# A minibinder on the surface of a Gardnerella SCP domain

The surface that this binder covered was centered on an exposed stretch of chain carrying a proline and a tryptophan. A helix beside it added more nonpolar surface, and acidic and basic side chains lined the edges. The patch belonged to a bacterial SCP orthologue domain-containing protein from Gardnerella, and the sequence used may represent a single domain of it.

Target sequence: MAVILERDIERGKRAWLSWHEAALKICNSGIEQMQISSSVVQIAPADVALAVRYSLHLLENKAPGTGVEVRVAPWGAVKILEGPASDPHNLTPPDVIELDPEVWLRLSCGITSWNQEKQAGNISACGERDDLSDILPL

The binder was an 88-residue minibinder with three helices.

Starting sequence: GRNLAGLSPEEFRSMLDSMRRLRRELARSDSPRAEALREELNRLIRAFVRKAAKLFGAEEEDFNPSAFSFRALDYLEREGLDLFRRAQ

This is the structural model for those sequences.
């Protein structure tokens, strides 16, 4: 099943761009990048869900594959990238990356970097492919 | 706490704790028991989503039941309790 329904793509794009715009305003007001959350930017959970699903849609298009599952629970998950060189036939389950919606949204928009979030302990990653810095921001 | 969207904070927390309990039991169970626990957990997730969607201002379809990990439950608890607190 697609991570976002066709009829929701335009709403998802607007939600993602609005989240980014609101986050930038908060950064300009002096709040630390790592403290930016959906409650701080005052975006309703339904719009956060759409923003997450839309940005995951962008991710799976940018880095297609089935080797890594990126979970942004509870709103969505996608599989990306090819399987590792050590398992060229995808004989094992995908590697898993899991992060909270606000962490993902900061990364997807470029508010924070992969290293910042990893050093803060905000990224759960298991497996060989545990670094998405080369394909972010979206 | 006050009810929000027909759900008290106590009921909300209780449902999340029940899902946590089932996930812990599932993690240490063998095949036939794991299958039954998975079915029970799925029923509870669906019941939770039906009650909680309104609280979050979301549709039931916005929730991804397959992504209800321990991290997801912690996120839902944090965000949901914050919504109850703001309603005071």
């Amino acid at each position: 099943m697609a991570v976002i329904l066709e009829r929701d793509i335009e709403r998802g794009k607007r939600a993602w761009l609005s989240w980014h715009e609101a986050a930038l305003k908060i950064c300009n007001s002096g709040i630390e990048q790592m403290q930016i959350s959906s409650s701080v930017v005052q975006i309703a959970p339904a719009d956060v869900a759409l923003a997450v699903r839309y940005s995951l849609h962008l991710l799976e298009n940018k880095a297609p594959g089935t080797g890594v599952e990126v979970r942004v629970a509870p709103w969505g998950a996608v599989k990306i990238l090819e399987g590792p060189a050590s398992d060229p036939h995808n004989l094992t389950p995908p590697d898993v990356i899991e992060l909270d919606p606000e962490v993902w949204l900061r990364l997807s928009c470029g508010i924070t970097s992969w290293n910042q979030e990893k050093q803060a302990g905000n990224i759960s990653a298991c497996g060989e492919r545990d670094d998405l810095s080369d394909i972010l921001p979206l | 706490g006050r009810n929000l969207a027909g759900l008290s904070p106590e009921e909300f927390r209780s449902m999340l704790d029940s899902m946590r309990r089932l996930r812990r039991e599932l993690a240490r169970s063998d095949s036939p028991r794991a299958e039954a626990l998975r079915e029970e957990l799925n029923r509870l997730i669906r019941a939770f989503v039906r009650k909680a969607a309104k609280l979050f201002g979301a549709e039931e379809e916005d929730f991804n039941p397959s992504a209800f990990s321990f991290r997801a439950l912690d996120y839902l608890e944090r965000e949901g309790l914050d919504l109850f607190r703001r309603a005071q």

Every structure and every effect on binding described here was computed, and none was measured. A script chose the mutations and applied them to the best design so far, which we will call the parent sequence.

At the start, the binder met the target mainly through helix 3 and the long loop leading into it. These surrounded target P74 and W75, while the end of binder helix 2 rested against target P45.

## The long loop and helix 3

The first variant, E39R/F68A, scored far below the parent sequence. Binder E39, in helix 2, had made no lasting contact with the target, whereas F68, in the long loop, had rested on target P74. After the change, the binder could not be placed reliably. An aromatic ring suits the flat, nonpolar face of a proline, so its removal was a plausible cause, although the charge reversal at position 39 could also have contributed.

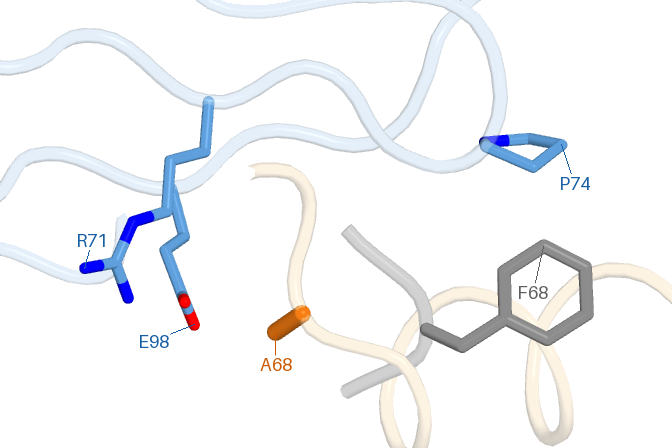
F68A is shown with target R71, P74 and E98, with the old side chain in gray, the new one in orange and target residues in blue. Dashes in these pictures mark polar contacts in a single prediction; the description keeps to bonds found in a majority of the models.

L76Q, on its own, was strongly disfavored by the calculation. This leucine in binder helix 3 had also leaned on target P74, and with glutamine there was no convincing model of the complex. Glutamine is similar in size but ends in a polar amide, which suggested that the spot needed a hydrophobic side chain.

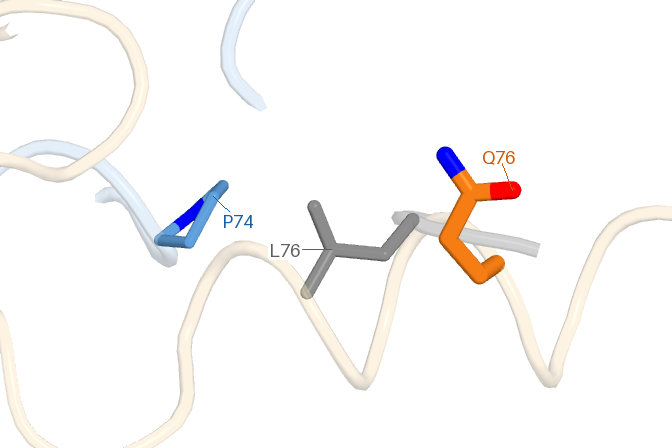
L76Q is overlaid on the parent pose beside target P74.

Next came G57V/E61N/F63W/R78K, which underperformed badly in silico. In the binder loop, G57 had grazed target A46, E61 had made a backbone hydrogen bond to target R53, and F63 had lain against target W75. Binder R78 had formed salt bridges from helix 3 to target D100 and E102. No dependable arrangement emerged for the variant. Losing a flexible glycine or enlarging a ring might have distorted the loop, but the effects could not be separated.

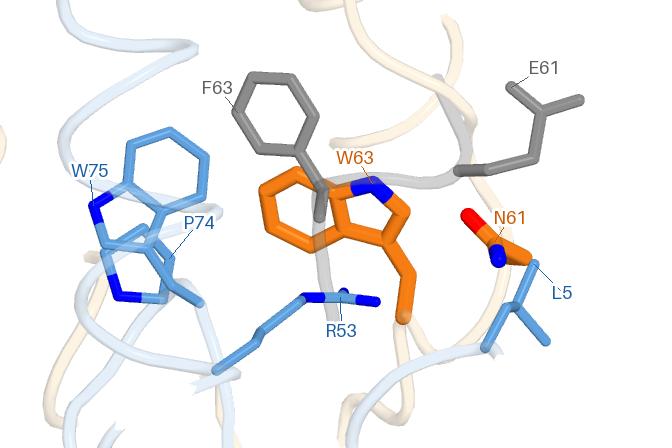
F63W and E61N are overlaid on the parent pose with target L5, R53, P74 and W75.

R86D scored about level with the parent sequence and was not kept. Near the end of binder helix 3, the arginine had only brushed target S39, and the aspartate held no regular contact. Binder A67 picked up packing against target P74, without a clear benefit. This peripheral position seemed to tolerate either charge.

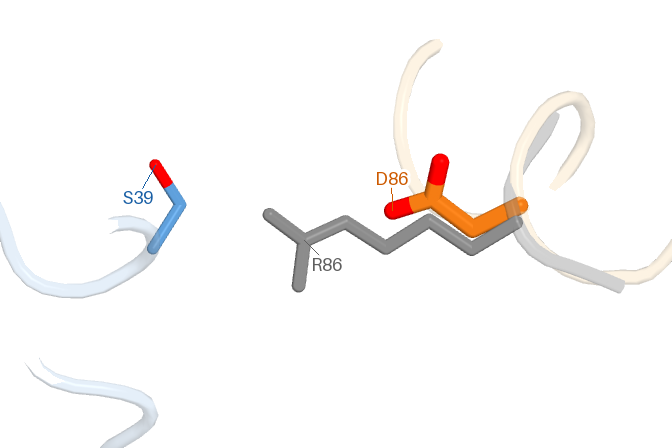
R86D appears beside target S39.

The calculation heavily disfavored Y75V/R78N. Binder Y75 had reached from helix 3 across target P74, W75, D100 and P101, and binder R78 had paired with the acidic D100 and E102. The variant's position on the target was left uncertain. Valine cannot span the surface that tyrosine does, and asparagine carries no charge, so either loss might have mattered.

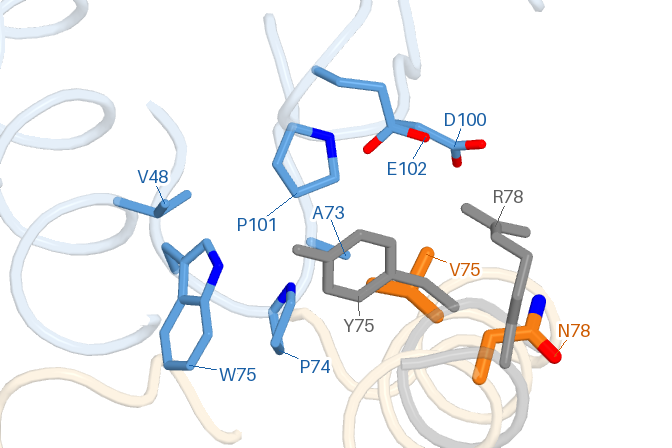
Y75V and R78N are shown among target residues including P74, W75, D100, P101 and E102.

## Around the target's proline and tryptophan

F68M made little difference in silico, and the parent sequence stayed as it was. Methionine in the binder loop lay against target P74 just as phenylalanine had. Aromaticity therefore seemed unnecessary at position 68, where another sizable hydrophobic side chain could do a similar job.

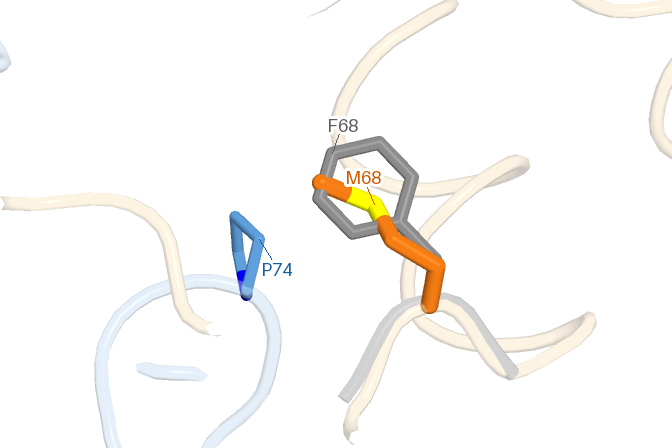
F68M is drawn next to target P74.

A58V/F63L/L76K/R78K fell far below the parent sequence. Binder A58 had touched target A46, F63 had covered target W75, L76 had met target P74, and R78 had engaged the target's acidic edge. The new side chains could not be located with confidence. Lysine at position 76 was a reasonable suspect, since polar glutamine there had already been enough to upset the prediction, but this variant did not isolate it.

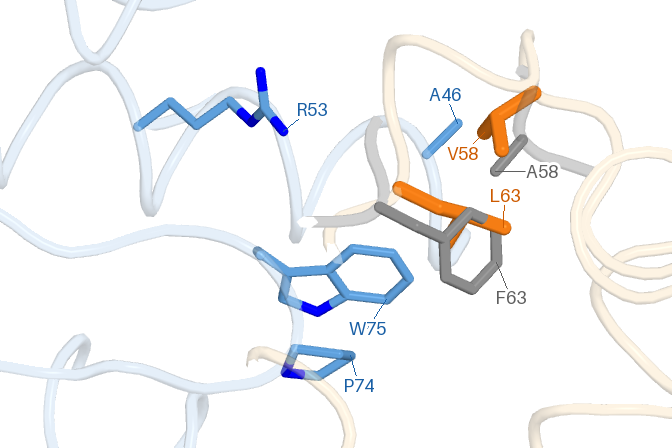
F63L and A58V are overlaid on the parent pose with target A46, R53, P74 and W75.

With D62Q/R71H/Y75L/L76F, the design underperformed by a wide margin and had no well-defined placement. In the parent sequence, loop residue D62 made a backbone hydrogen bond to target R53 and rested on target W75. Binder R71, in helix 3, lay along target E98 and L99, formed a salt bridge with D100 and hydrogen-bonded to S124. Histidine has neither arginine's reach nor its dependable charge. Binder Y75 and L76 changed over target P74 at the same time, so no single cause stood out.

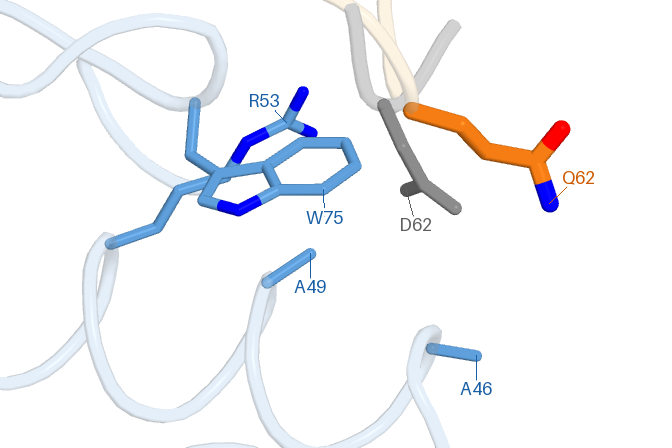
D62Q is shown with target A46, A49, R53 and W75.

F56A/R71Q/A72I/Y75F was sharply disfavored by the calculation, which gave no trustworthy complex. Binder F56 had sat on target P45, and the small binder A72 had fitted against target A73 and P74. The mutations removed the ring at 56, the charge at 71 and the hydroxyl at 75, while adding bulk at 72. Lost packing, a lost salt bridge and crowding were all possible explanations.

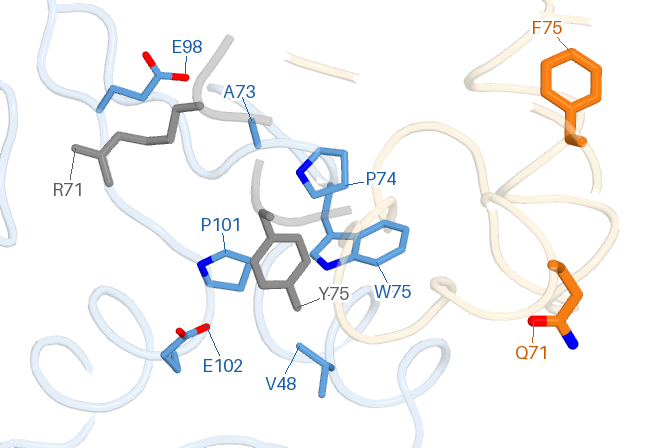
Y75F and R71Q are overlaid on the parent pose near target residues including P74, W75, E98 and P101.

The variant F56V/N64D/A72G/L76F scored far lower than the parent sequence. Binder N64, in the loop, had shared a backbone-to-backbone hydrogen bond with target P74, a bond that does not in principle require a particular side chain. The other mutations reshaped the binder's nonpolar contacts with target P45, A73 and P74. Poorer packing may have been responsible, but the modelled complex was too uncertain to tell.

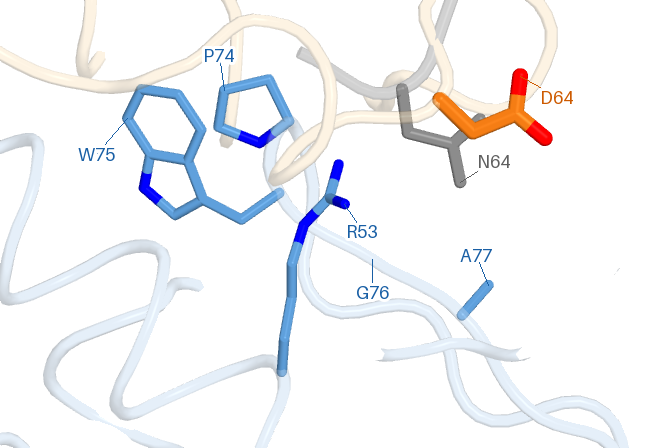
N64D is overlaid on the parent pose with target R53, P74, W75, G76 and A77.

## The binder's helices and the flanks of the patch

P9A was neither favored nor disfavored, and it was not carried forward. Position 9 lay in binder helix 1, where neither proline nor alanine kept up contact with the target. Alanine generally suits a helix, but that brought no evident gain here.

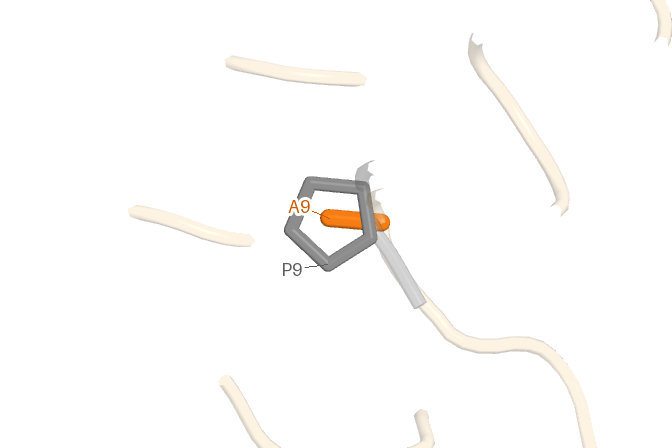
P9A is shown with no target residue close enough to be drawn.

E35R/R71M/D74N/R86E greatly underperformed the parent sequence in silico, and its placement was unresolved. Binder E35 and D74 had not engaged the target consistently, and R86 had only skimmed target S39. That left binder R71 as the main interface residue affected. Methionine could imitate its long stem but not its salt bridge to target D100. This was a likely cost, though the other mutations also redistributed the binder's charge.

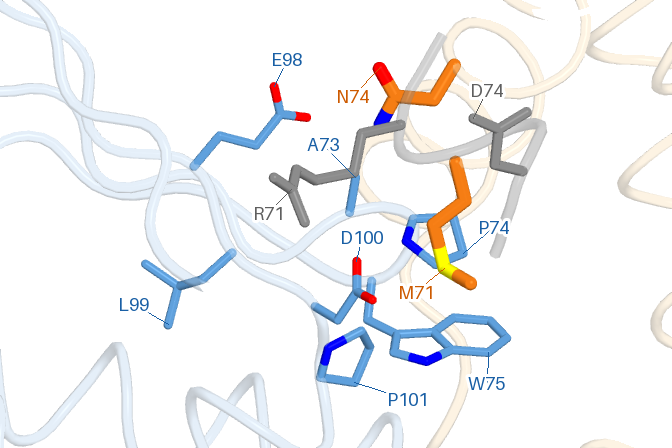
R71M and D74N are overlaid on the parent pose near target residues including P74, E98, L99 and D100.

The single mutation F56D scored far below the parent sequence. Phenylalanine in binder helix 2 had covered target P45, and with aspartate the calculation could not settle on a bound arrangement. A short, charged side chain offers little nonpolar surface and is costly to take out of water, so this position appeared to need hydrophobic bulk.

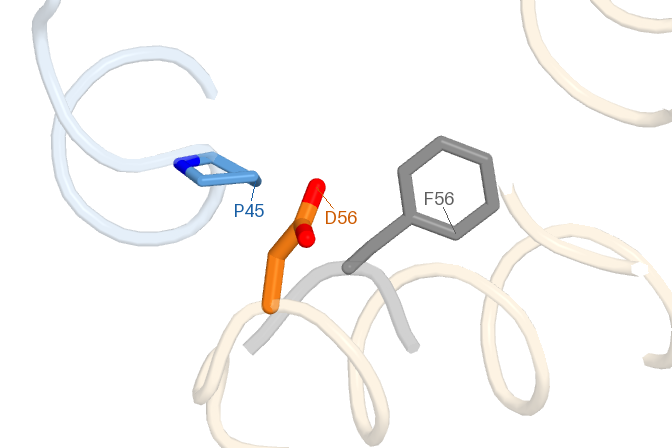
F56D appears beside target P45.

R78H was plainly disfavored, though less severely. Arginine in binder helix 3 had formed salt bridges with target D100 and E102, whereas histidine made no persistent contact. The hydrogen bond from binder R71 to target S124 also disappeared. Histidine is shorter and mostly neutral, so the acidic edge probably called for a long, positive side chain. The starting design remained the parent sequence.

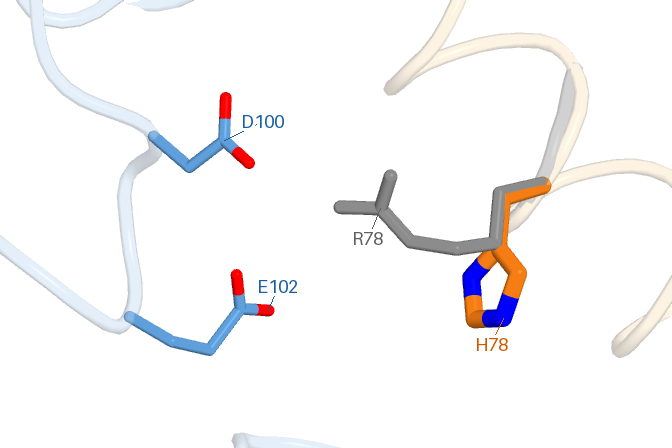
R78H is drawn with target D100 and E102.

## Along the long loop and back to helix 2

E59R outperformed the parent sequence in silico and took its place. Glutamate at this binder loop position had had no regular partner, but arginine formed a salt bridge with target D8. Binder E61 also gained a salt bridge, to target R7. The new arginine came close to the like charges of target R7 and R11, so the added attraction apparently outweighed some repulsion.

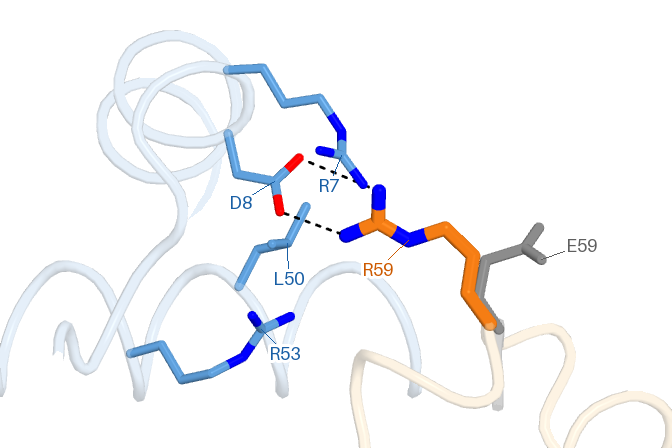
E59R is shown with target R7, D8, L50 and R53.

On that background, S29A/A58V was favored by the calculation, and both mutations were carried forward. Binder position 29, in an earlier loop, had no sustained target contact before or after. Binder A58 had packed against target A46 alone, whereas valine reached P45, A46 and W75. Binder Y75 also gained contact with target E102. Valine probably filled the nonpolar space more fully, although S29A was never tested separately. A58V had appeared earlier in a strongly disfavored variant, a reminder that a group's result need not apply to each member.

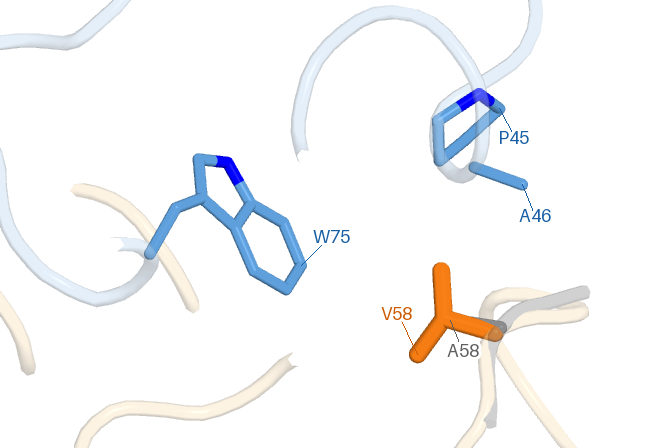
A58V is drawn with target P45, A46 and W75.

E61S/N64D/P65L/A67H scored above the parent sequence and replaced it. All of these mutations lay in the binder's long loop. A67 had made only glancing contact with target A73 and E98, but histidine hydrogen-bonded to target E69 and lay against target E69, R71 and A77. Binder D64 kept the backbone bond to target P74 and the contact with G76, as expected of a largely main-chain interaction. Position 65 still had no stable partner.

Serine at binder position 61 gave up the salt bridge to target R7, but also removed a negative charge near target D8. Binder R71 lost its hydrogen bond to target S124, which suggested that this bond was dispensable. Histidine, able to pack and hydrogen-bond at once, offered the most visible explanation for the gain, but the credit belonged to the set.

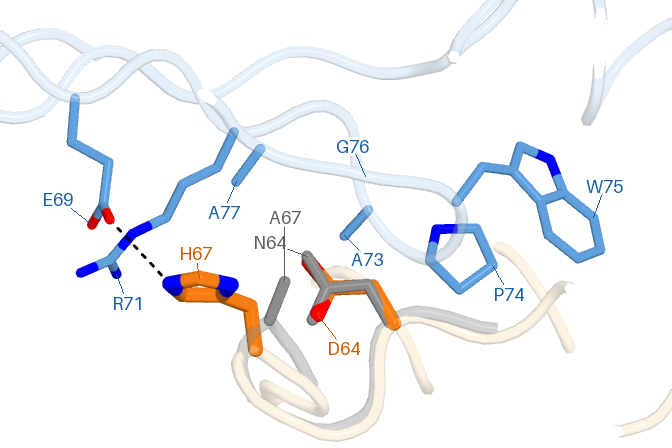
N64D and A67H are shown among target residues including E69, R71, P74, G76 and A77.

L44A/R46E came out about even with the parent sequence and was not adopted. Both positions lay in binder helix 2, and neither engaged the target steadily in its old or new form. Trimming one side chain and reversing the charge of the other seemed to be tolerated there.

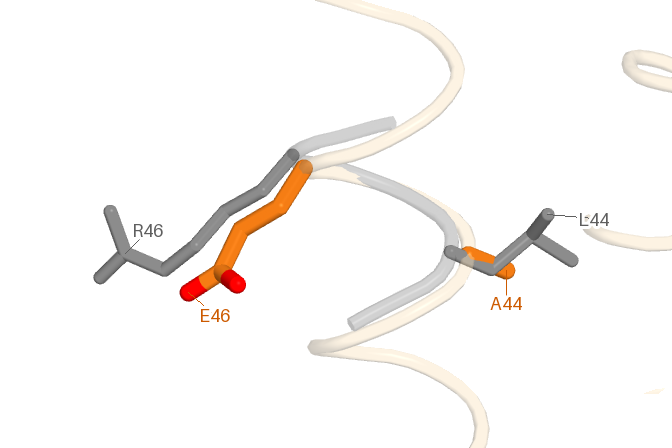
L44A and R46E are shown with no target residue near enough to be drawn.

## The interface as a whole

The best design overall carried S29A/A58V/E59R/E61S/N64D/P65L/A67H. It scored far above the starting design, and its interface was predicted with confidence.

Final sequence: GRNLAGLSPEEFRSMLDSMRRLRRELARADSPRAEALREELNRLIRAFVRKAAKLFGVRESDFDLSHFSFRALDYLEREGLDLFRRAQ

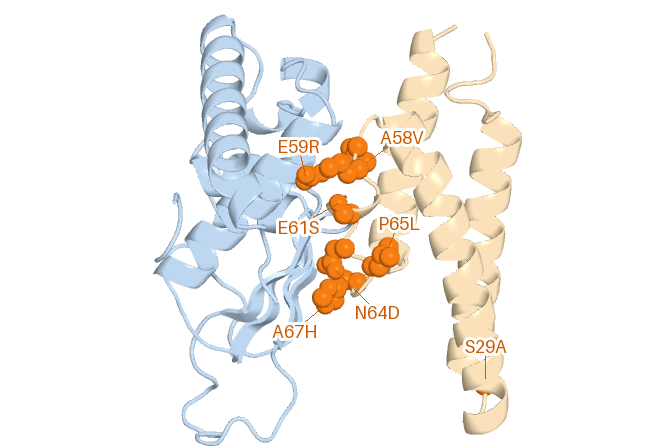
The whole final complex is shown with the target in pale blue, the binder in pale orange and the side chains that differ from the start as orange spheres.

The predictions favored a hydrophobic cover over target P45, P74 and W75, supplied by binder F56, V58, F63, A72, Y75 and L76. The evidence was clearest at 56 and 76, where a single charged or polar replacement was strongly disfavored. The others changed only in groups, so their individual needs were less certain. Binder position 68 accepted either phenylalanine or methionine.

Around that center, the predictions favored polar side chains matched to their neighbors. Binder R71 and R78 paired with target D100, binder R59 with target D8, and binder D62 with target R53. Binder H67 and S69 hydrogen-bonded to target E69 and E98, respectively, while the backbone at binder position 64 held target P74.

For predicted binding, the changes to avoid were polar residues on the target's prolines, shorter or neutral replacements for the arginines facing its acidic edge, and several simultaneous substitutions in the central packing. The favored designs kept the contact face of helix 3 intact and extended the long loop's reach, with a modestly larger hydrophobic side chain at 58, a positive one at 59 and a hydrogen-bonding ring at 67.